# Reading a nanobody interface with an AbiEi family antitoxin

The starting design was a 126-residue nanobody (VHH) modelled against a type IV toxin-antitoxin system AbiEi family antitoxin domain-containing protein from Gammaproteobacteria. All complexes here were computed, and all binding outcomes are predictions from those structures, not measurements.

Target sequence, possibly a single domain: MPEITYSCVEKSYLEVLKEVPKHVSFEHADALLQGLHNLSPRKLDALLKGCFNVKVKRLFFWLAERNQQPWFKYLRPEEYDLGAGKRVVAVDGRLESKWQITVPKEM

Starting nanobody: QVQLVESGGGLVQAGGSLRLSCAASGRISSITAMGWFRQAQGKEREFVATIGFITGRAYYTNSVKGRFTISRDDATNTVYLQMNSLKPEDTAIYYCAAKRLSSGGSLREDQNYYYWGQGTQVTVSS

Backbone model:
């Protein structure tokens, strides 16, 4: 495989989520995903299997589902290590019970 | 800590039906899927069916599609396997299993399931 895996859109988006909320807002990450209708489920699956960052995986699934992305239905969230316990990502946010992360109340 | 208790096994004639139940107790929030595996005498344990707790999607091995239905009652934390049109080849010990949220890997592979029941015998006579 050539070096394009470091620059593919799927990987780049997951890297953005690592920066939420400190350097990238939830709103910015949400807006970026809105335009990503053609992400590859195969690439996403491979990247998610190799991802050890529980926050990133939970944020990704929450954002994908809320944006009704057409590729979301080809993923199997139950097959990824989503870690244990709740994750506080948004300070003073609401708990998104399905994904066990806190998110902004207005979202 | 999750504990699984199966019930509903037994002897049935070919073409008949049985309904297996698996009640889960303990830390249910730590579970991402529950399902059924079976082992016939002299054979390896094989995947039968599972239901994902996040998506609600059900998955089946090919030989049981259209005959078996897996379902979940969230209020009682019980998973059911409705087995219709039973065949002698369905004879096996049926095990309930639960996959942890912190486990990765395929829903179809027994090594990815952490909690196991003791099994219930299903015998289908010809």
């Amino acid at each position: 495989m050539p070096e394009i895996t470091y620059s593919c859109v799927e990987k780049s988006y997951l890297e953005v989520l690592k920066e939420v909320p400190k350097h990238v807002s939830f709103e910015h990450a949400d807006a970026l995903l809105q335009g990503l209708h053609n992400l590859s489920p195969r690439k996403l699956d491979a990247l998610l299997k190799g991802c050890f960052n529980v926050k990133v995986k939970r944020l990704f699934f929450w954002l994908a589902e809320r944006n009704q992305q057409p590729w979301f239905k080809y993923l199997r969230p139950e097959e990824y290590d989503l870690g244990a316990g709740k994750r506080v990502v948004a300070v003073d946010g609401r708990l998104e019970s399905k994904w066990q992360i806190t998110v902004p109340k207005e979202m | 800590q999750v504990q699984l208790v199966e019930s509903g096994g037994g002897l049935v004639q070919a073409g008949g039906s049985l309904r297996l139940s698996c009640a889960a107790s303990g830390r249910i929030s730590s579970i991402t899927a529950m399902g059924w595996f079976r082992q016939a005498q002299g054979k390896e344990r094989e995947f039968v069916a599972t239901i994902g707790f996040i998506t609600g999607r059900a998955y089946y091995t090919n030989s049981v599609k259209g005959r078996f239905t897996i379902s979940r009652d969230d209020a009682t934390n019980t998973v059911y396997l409705q087995m219709n049109s039973l065949k002698p080849e369905d004879t096996a010990i049926y095990y309930c299993a639960a996959k942890r949220l912190s486990s990765g890997g395929s829903l179809r592979e027994d090594q990815n399931y952490y909690y196991w029941g003791q099994g219930t015998q299903v015998t289908v006579s010809s």

Numbering is sequential along each chain, without an antibody scheme. The nanobody sat across the end of a target helix, P77 to E79, and the neighbouring loops. In CDR1, T32 packed against target E78. In CDR2, I54 and T55 covered target P77 and E78, with I54 also reaching K98 and W99, while R57 and Y59 met target K73, L75 and R76. In CDR3, K99, L101, S102, G105 and L107 engaged target E78, E79, L82 and G83, largely through backbone hydrogen bonds.

Each mutant was made from, and compared with, the best design so far, called the incumbent.

## 1. L107N

According to the model, L107N likely diminished binding greatly. Leucine had packed against target E78 and E79. Asparagine kept the backbone hydrogen bond to E79 but lost the packing, suggesting that a shorter, polar side chain covered the glutamates' carbon stems poorly.

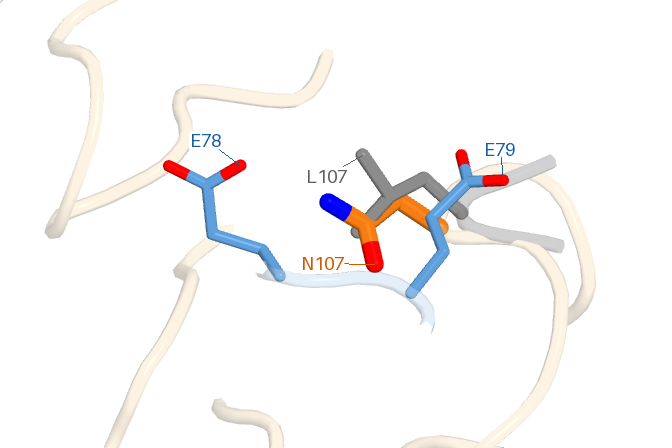
L107N beside target E78 and E79, with the old side chain gray, the new one orange and target residues blue. Here and below, any dashes link polar atoms that lie close in one sampled model; the description keeps to bonds found in a majority of the models.

## 2. G105K

With G105K in place, predicted binding fell sharply. Lysine preserved glycine's main-chain hydrogen bond with target E79 but formed no salt bridge, and binder L101 lost its main-chain bond with target L82. Adding a side chain may have strained CDR3.

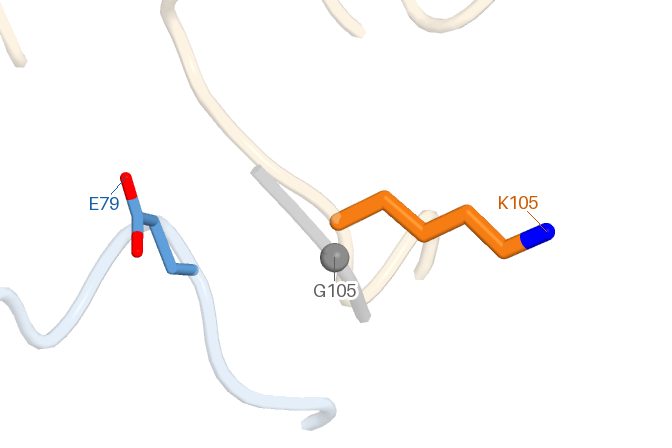
G105K with target E79.

## 3. G105L

For G105L, the computed verdict was strongly unfavorable. Where glycine had bonded to the target E79 backbone, the leucine mutant could not be placed reliably at all. Two chemically different replacements had now fared badly, hinting at a need for glycine's small size or flexibility.

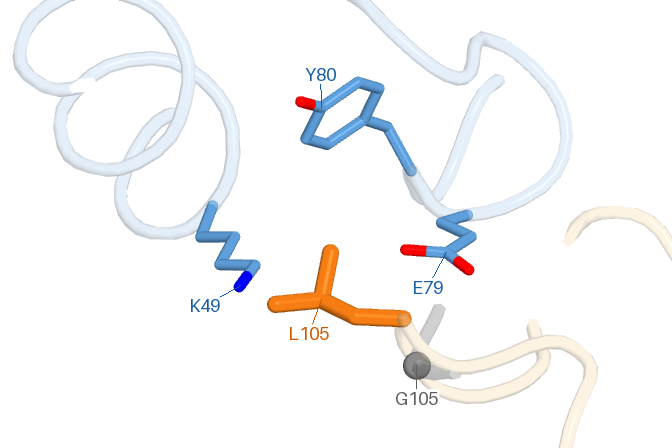
G105L laid onto the earlier design's pose, with target K49, E79 and Y80.

## 4. L107K

Once L107K was in the sequence, expected affinity was much lower. Lysine retained leucine's contacts and added salt bridges to target E78 and E79. Binder L101 and S102 gained packing on target Q100 and A84, respectively, while binder Y59 lost its packing on target R76. These contacts do not explain so large a drop, though exposed salt bridges often barely repay the cost of shedding water.

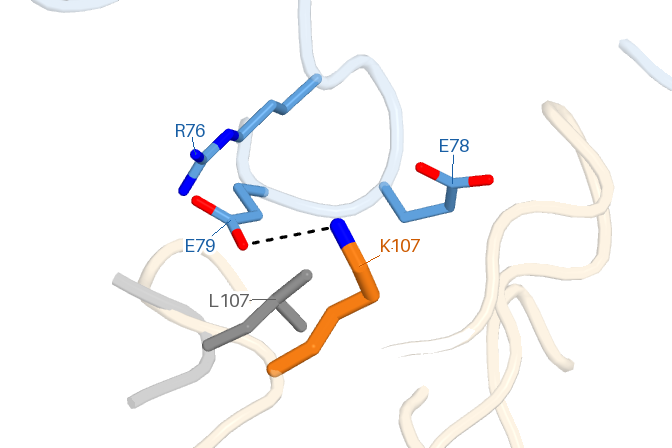
L107K with target R76, E78 and E79.

## 5. L107P

The model indicated that L107P likely weakened binding severely. Proline still packed on target E79 but lost leucine's E78 contact and the backbone bond to E79, consistent with its missing amide hydrogen. Binder I54 and T55 also lost their backbone bonds to target E78. Binder Y59 gained a hydrogen bond to that glutamate, but binder R57 moved against the like-charged target R76.

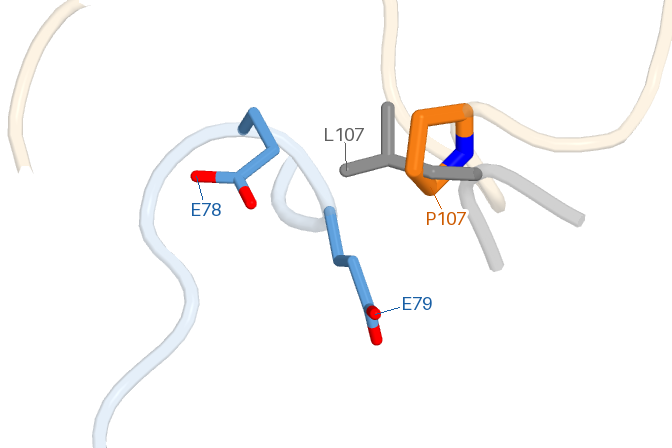
L107P with target E78 and E79.

## 6. S106E

With S106E in place, predicted binding stayed about level. Serine and glutamate both only grazed target E79, which probably explains why the added negative charge was tolerated. Binder I54 traded packing on target K98 for a backbone hydrogen bond. The starting design remained the incumbent.

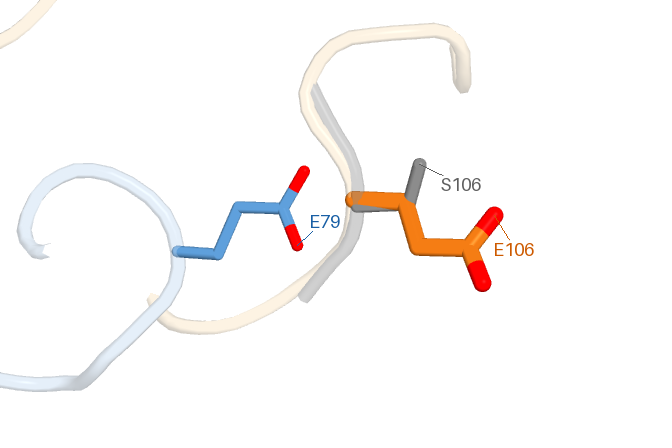
S106E with target E79.

## 7. L101R and S103T

For L101R with S103T, the computed verdict was favorable. Arginine kept leucine's main-chain bond and packing with target L82, and its longer side chain also lay against target G83. Position 103 only brushed target E78, Y80 and D81, before and after. The contacts pointed toward arginine, but this mutant could not separate the substitutions. Both were carried into the new incumbent.

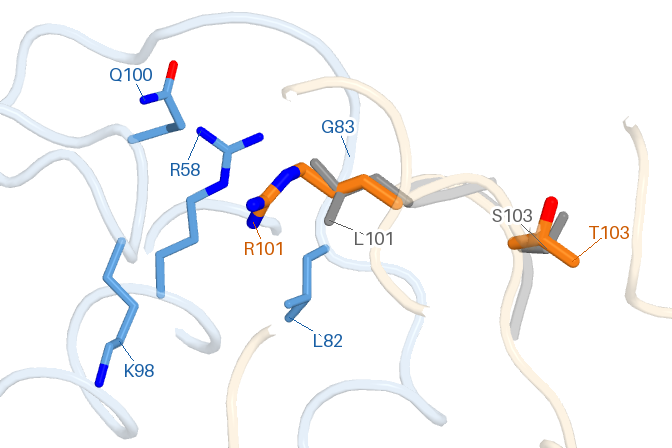
L101R and S103T with target R58, L82, G83, K98 and Q100.

## 8. G104L and G105P

Once G104L and G105P were introduced, expected affinity was far lower. Binder G104 had skimmed target E79 to D81, and G105 had bonded to the E79 backbone. The mutant had no dependable pose. Replacing two glycines probably restricted the loop's shape, although neither substitution could be blamed alone.

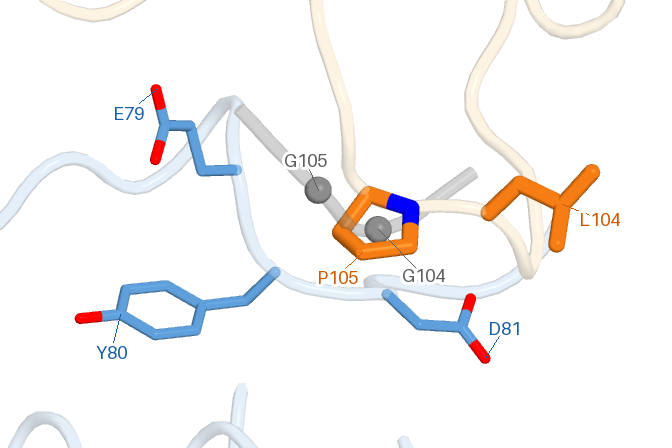
G104L and G105P with target E79, Y80 and D81.

## 9. F53L and R101L

By the model's account, F53L with R101L likely diminished binding. Position 53 hardly met target E78 with either side chain. Restoring leucine at 101 preserved the target L82 contacts but gave up packing on G83, making that reversal the likelier cause.

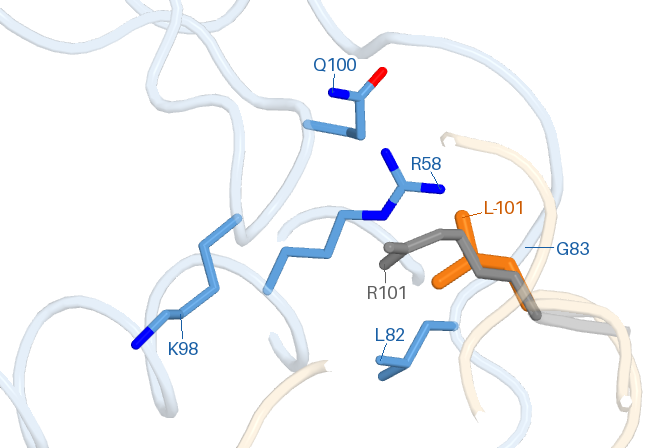
R101L with target R58, L82, G83, K98 and Q100.

## 10. G105Y

With G105Y in place, predicted binding dropped steeply. Tyrosine lost glycine's main-chain bond with target E79. Binder R101 lost both its bond and its packing with target L82 and approached the positively charged target R58. The bulky ring apparently disturbed CDR3 beyond its own position.

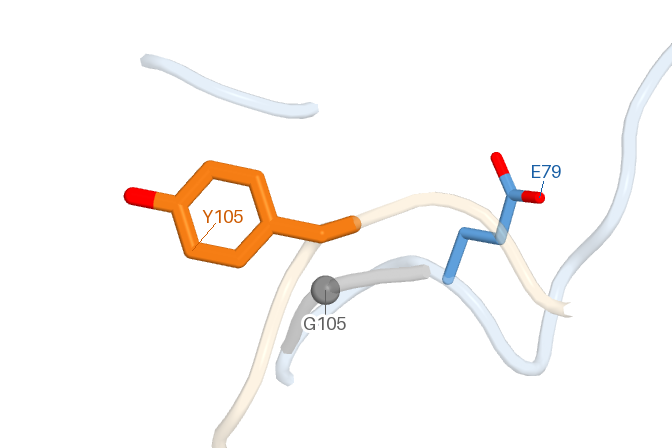
G105Y with target E79.

## 11. T32S

For T32S, the computed verdict was favorable. Serine packed on target E78 as threonine had, despite lacking a methyl group. Meanwhile, binder R101 exchanged its packing on target L82 for a hydrogen bond to the target K98 backbone. The smaller residue may have let the loops settle differently. This mutant became the incumbent.

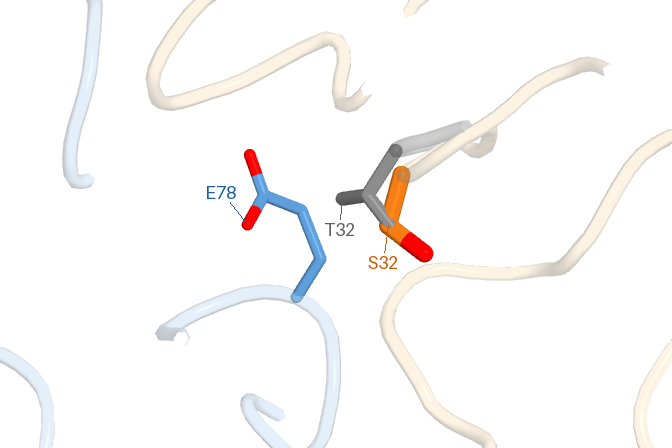
T32S with target E78.

## 12. G105I and S106G

Once G105I and S106G were in the sequence, expected affinity was much lower. Isoleucine packed on target K49, and the main-chain bond with target E79 passed from position 105 to the new glycine at 106, previously a marginal contact. Binder L107 lost its own bond to E79. The loop seemed to have slipped by one residue, so a neighbouring glycine was no substitute.

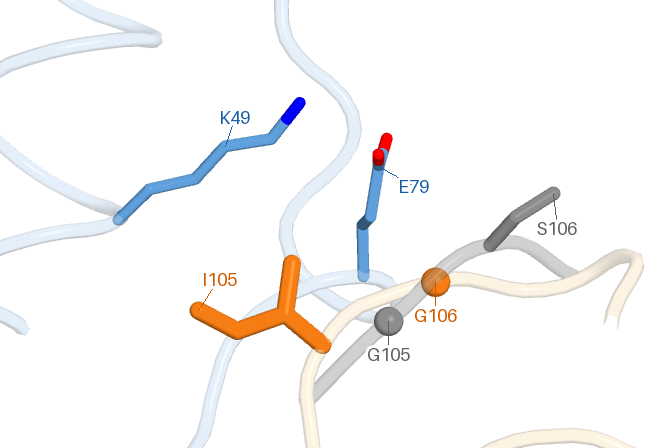
G105I and S106G with target K49 and E79.

## 13. I54L

From the model's results, I54L likely enhanced binding. Leucine kept isoleucine's packing on target E78, K98 and W99 and its backbone bond to E78, adding packing on P77 and a backbone bond to K98. Binder R57 also gained a hydrogen bond to the target F72 backbone. Moving the side-chain branch one carbon outward plausibly seated CDR2 better. I54L joined the incumbent.

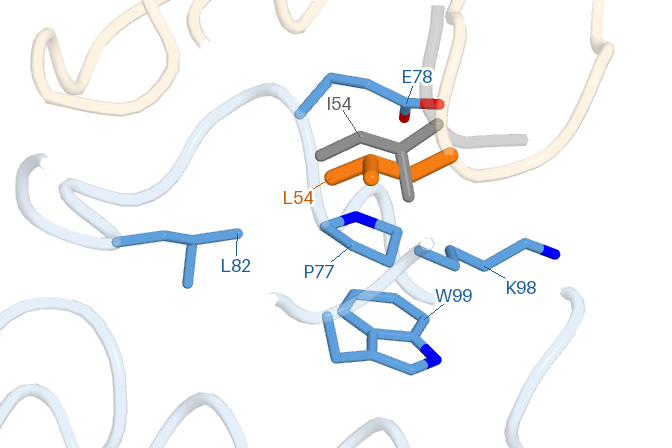
I54L with target P77, E78, L82, K98 and W99.

## 14. G56L

With G56L in place, predicted binding held roughly steady. Neither residue made more than glancing contact with target E78, so this glycine apparently had room for a side chain but nothing to gain from it. The incumbent stood.

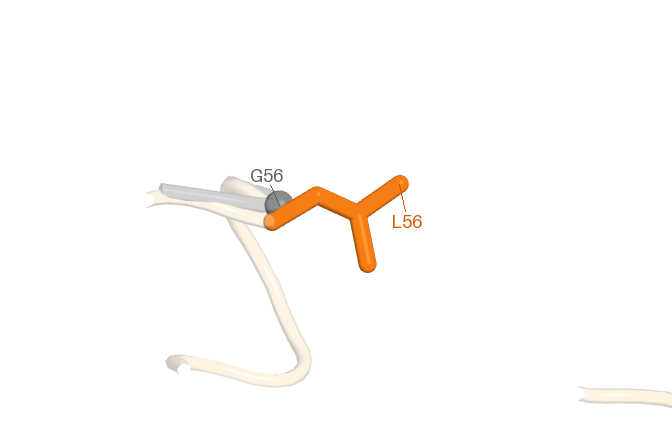
G56L, with no target residue close enough to be drawn.

## 15. F53L

For F53L alone, the computed verdict was neutral, and it was not retained. Leucine, like phenylalanine, scarcely reached target E78. Although the background had changed, this supported attributing the ninth mutant's decline to the loss of binder R101.

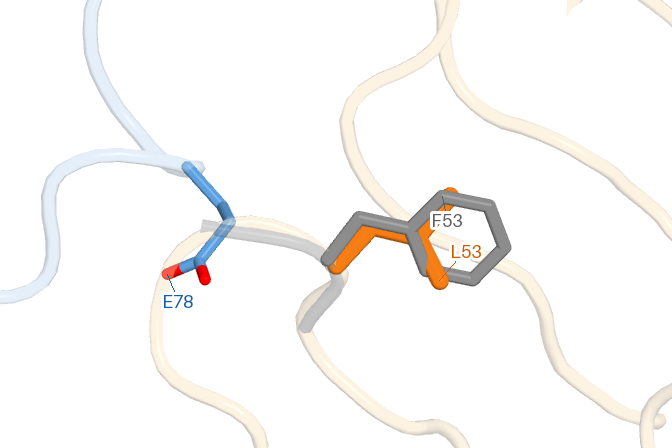
F53L with target E78.

## 16. S32T and R101P

Once S32T and R101P were introduced, expected affinity was far lower. The pose shifted, moving position 32 from target E78 to G83. Proline lost arginine's bonds to the target L82 and K98 backbones and only grazed D81. Its rigid ring and lack of hydrogen-bond donors offered a plausible cause, but S32T also undid an earlier gain.

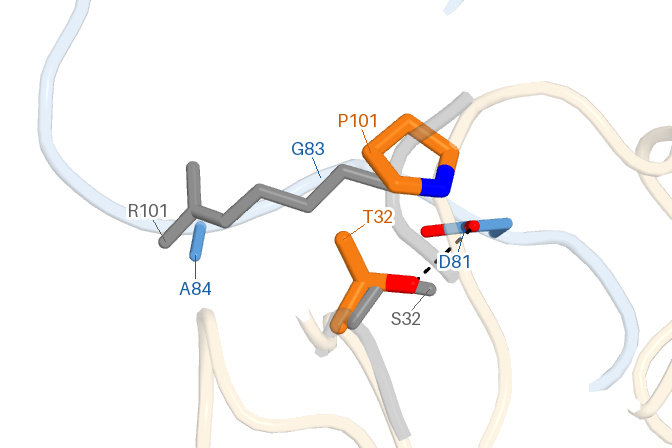
R101P and S32T with target D81, G83 and A84, the old binder laid onto the new pose.

## 17. S32F and R57A

The model suggested that S32F with R57A likely diminished binding greatly. Phenylalanine extended serine's packing from target E78 to L82, but alanine abandoned arginine's bonds to the target F72, K73 and L75 backbones and its packing on K73. Binder R101 switched its hydrogen bond from target K98 to G83, and binder F53 gained a backbone bond to target E78. Crowding at 32, the lost arginine, or both could have been responsible.

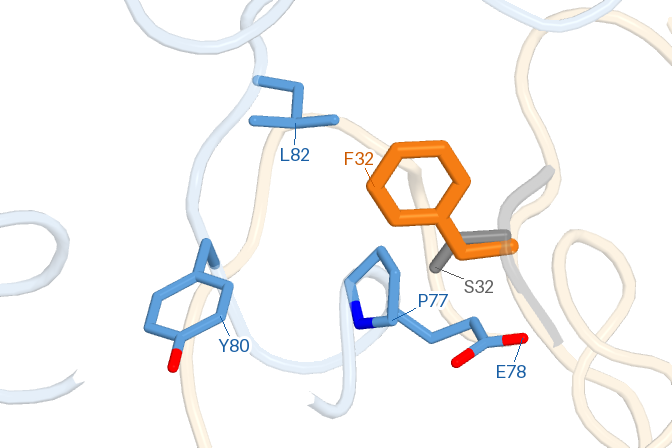
S32F with target P77, E78, Y80 and L82.

## The final design

The best design was the thirteenth mutant, carrying T32S, I54L, L101R and S103T. It was predicted to bind far better than the start, with a confidently modelled interface.

Final nanobody: QVQLVESGGGLVQAGGSLRLSCAASGRISSISAMGWFRQAQGKEREFVATIGFLTGRAYYTNSVKGRFTISRDDATNTVYLQMNSLKPEDTAIYYCAAKRRSTGGSLREDQNYYYWGQGTQVTVSS

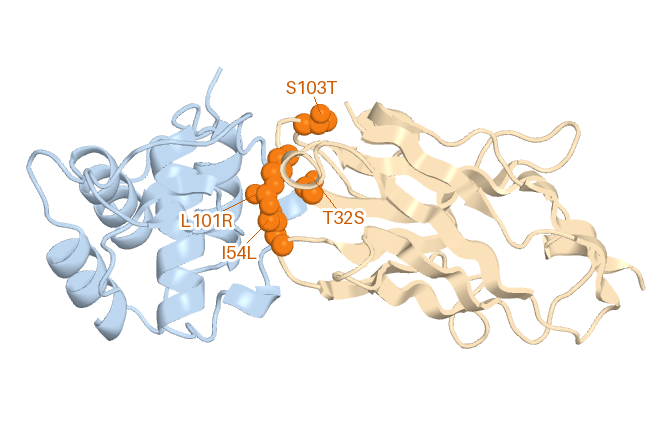
The final complex, with the target pale blue, the binder pale orange and side chains that differ from the start as orange spheres.

## What the target wants from a binder

The predictions favored close packing around target E78 and E79, supported by backbone hydrogen bonds on either side. In the binder, that meant a small serine at 32, leucine at 54 against target P77, K98 and W99, and leucine at 107 over the two glutamates. Arginine was preferred at 101, bonding to the target L82 and K98 backbones, and glycine at 105, bonding to the E79 backbone. Binder T55, R57, Y59, K99 and S102 completed the interface, though none was varied alone. Binder positions 53, 56 and 106 tolerated the substitutions tried, without benefit.

The predictions argued against every side chain tried at 105, against asparagine, lysine or proline at 107 and, less certainly, against proline at 101 or pairing a bulky residue at 32 with the loss of R57. Near this acidic patch, they favored preserving shape and backbone pairing over adding salt bridges.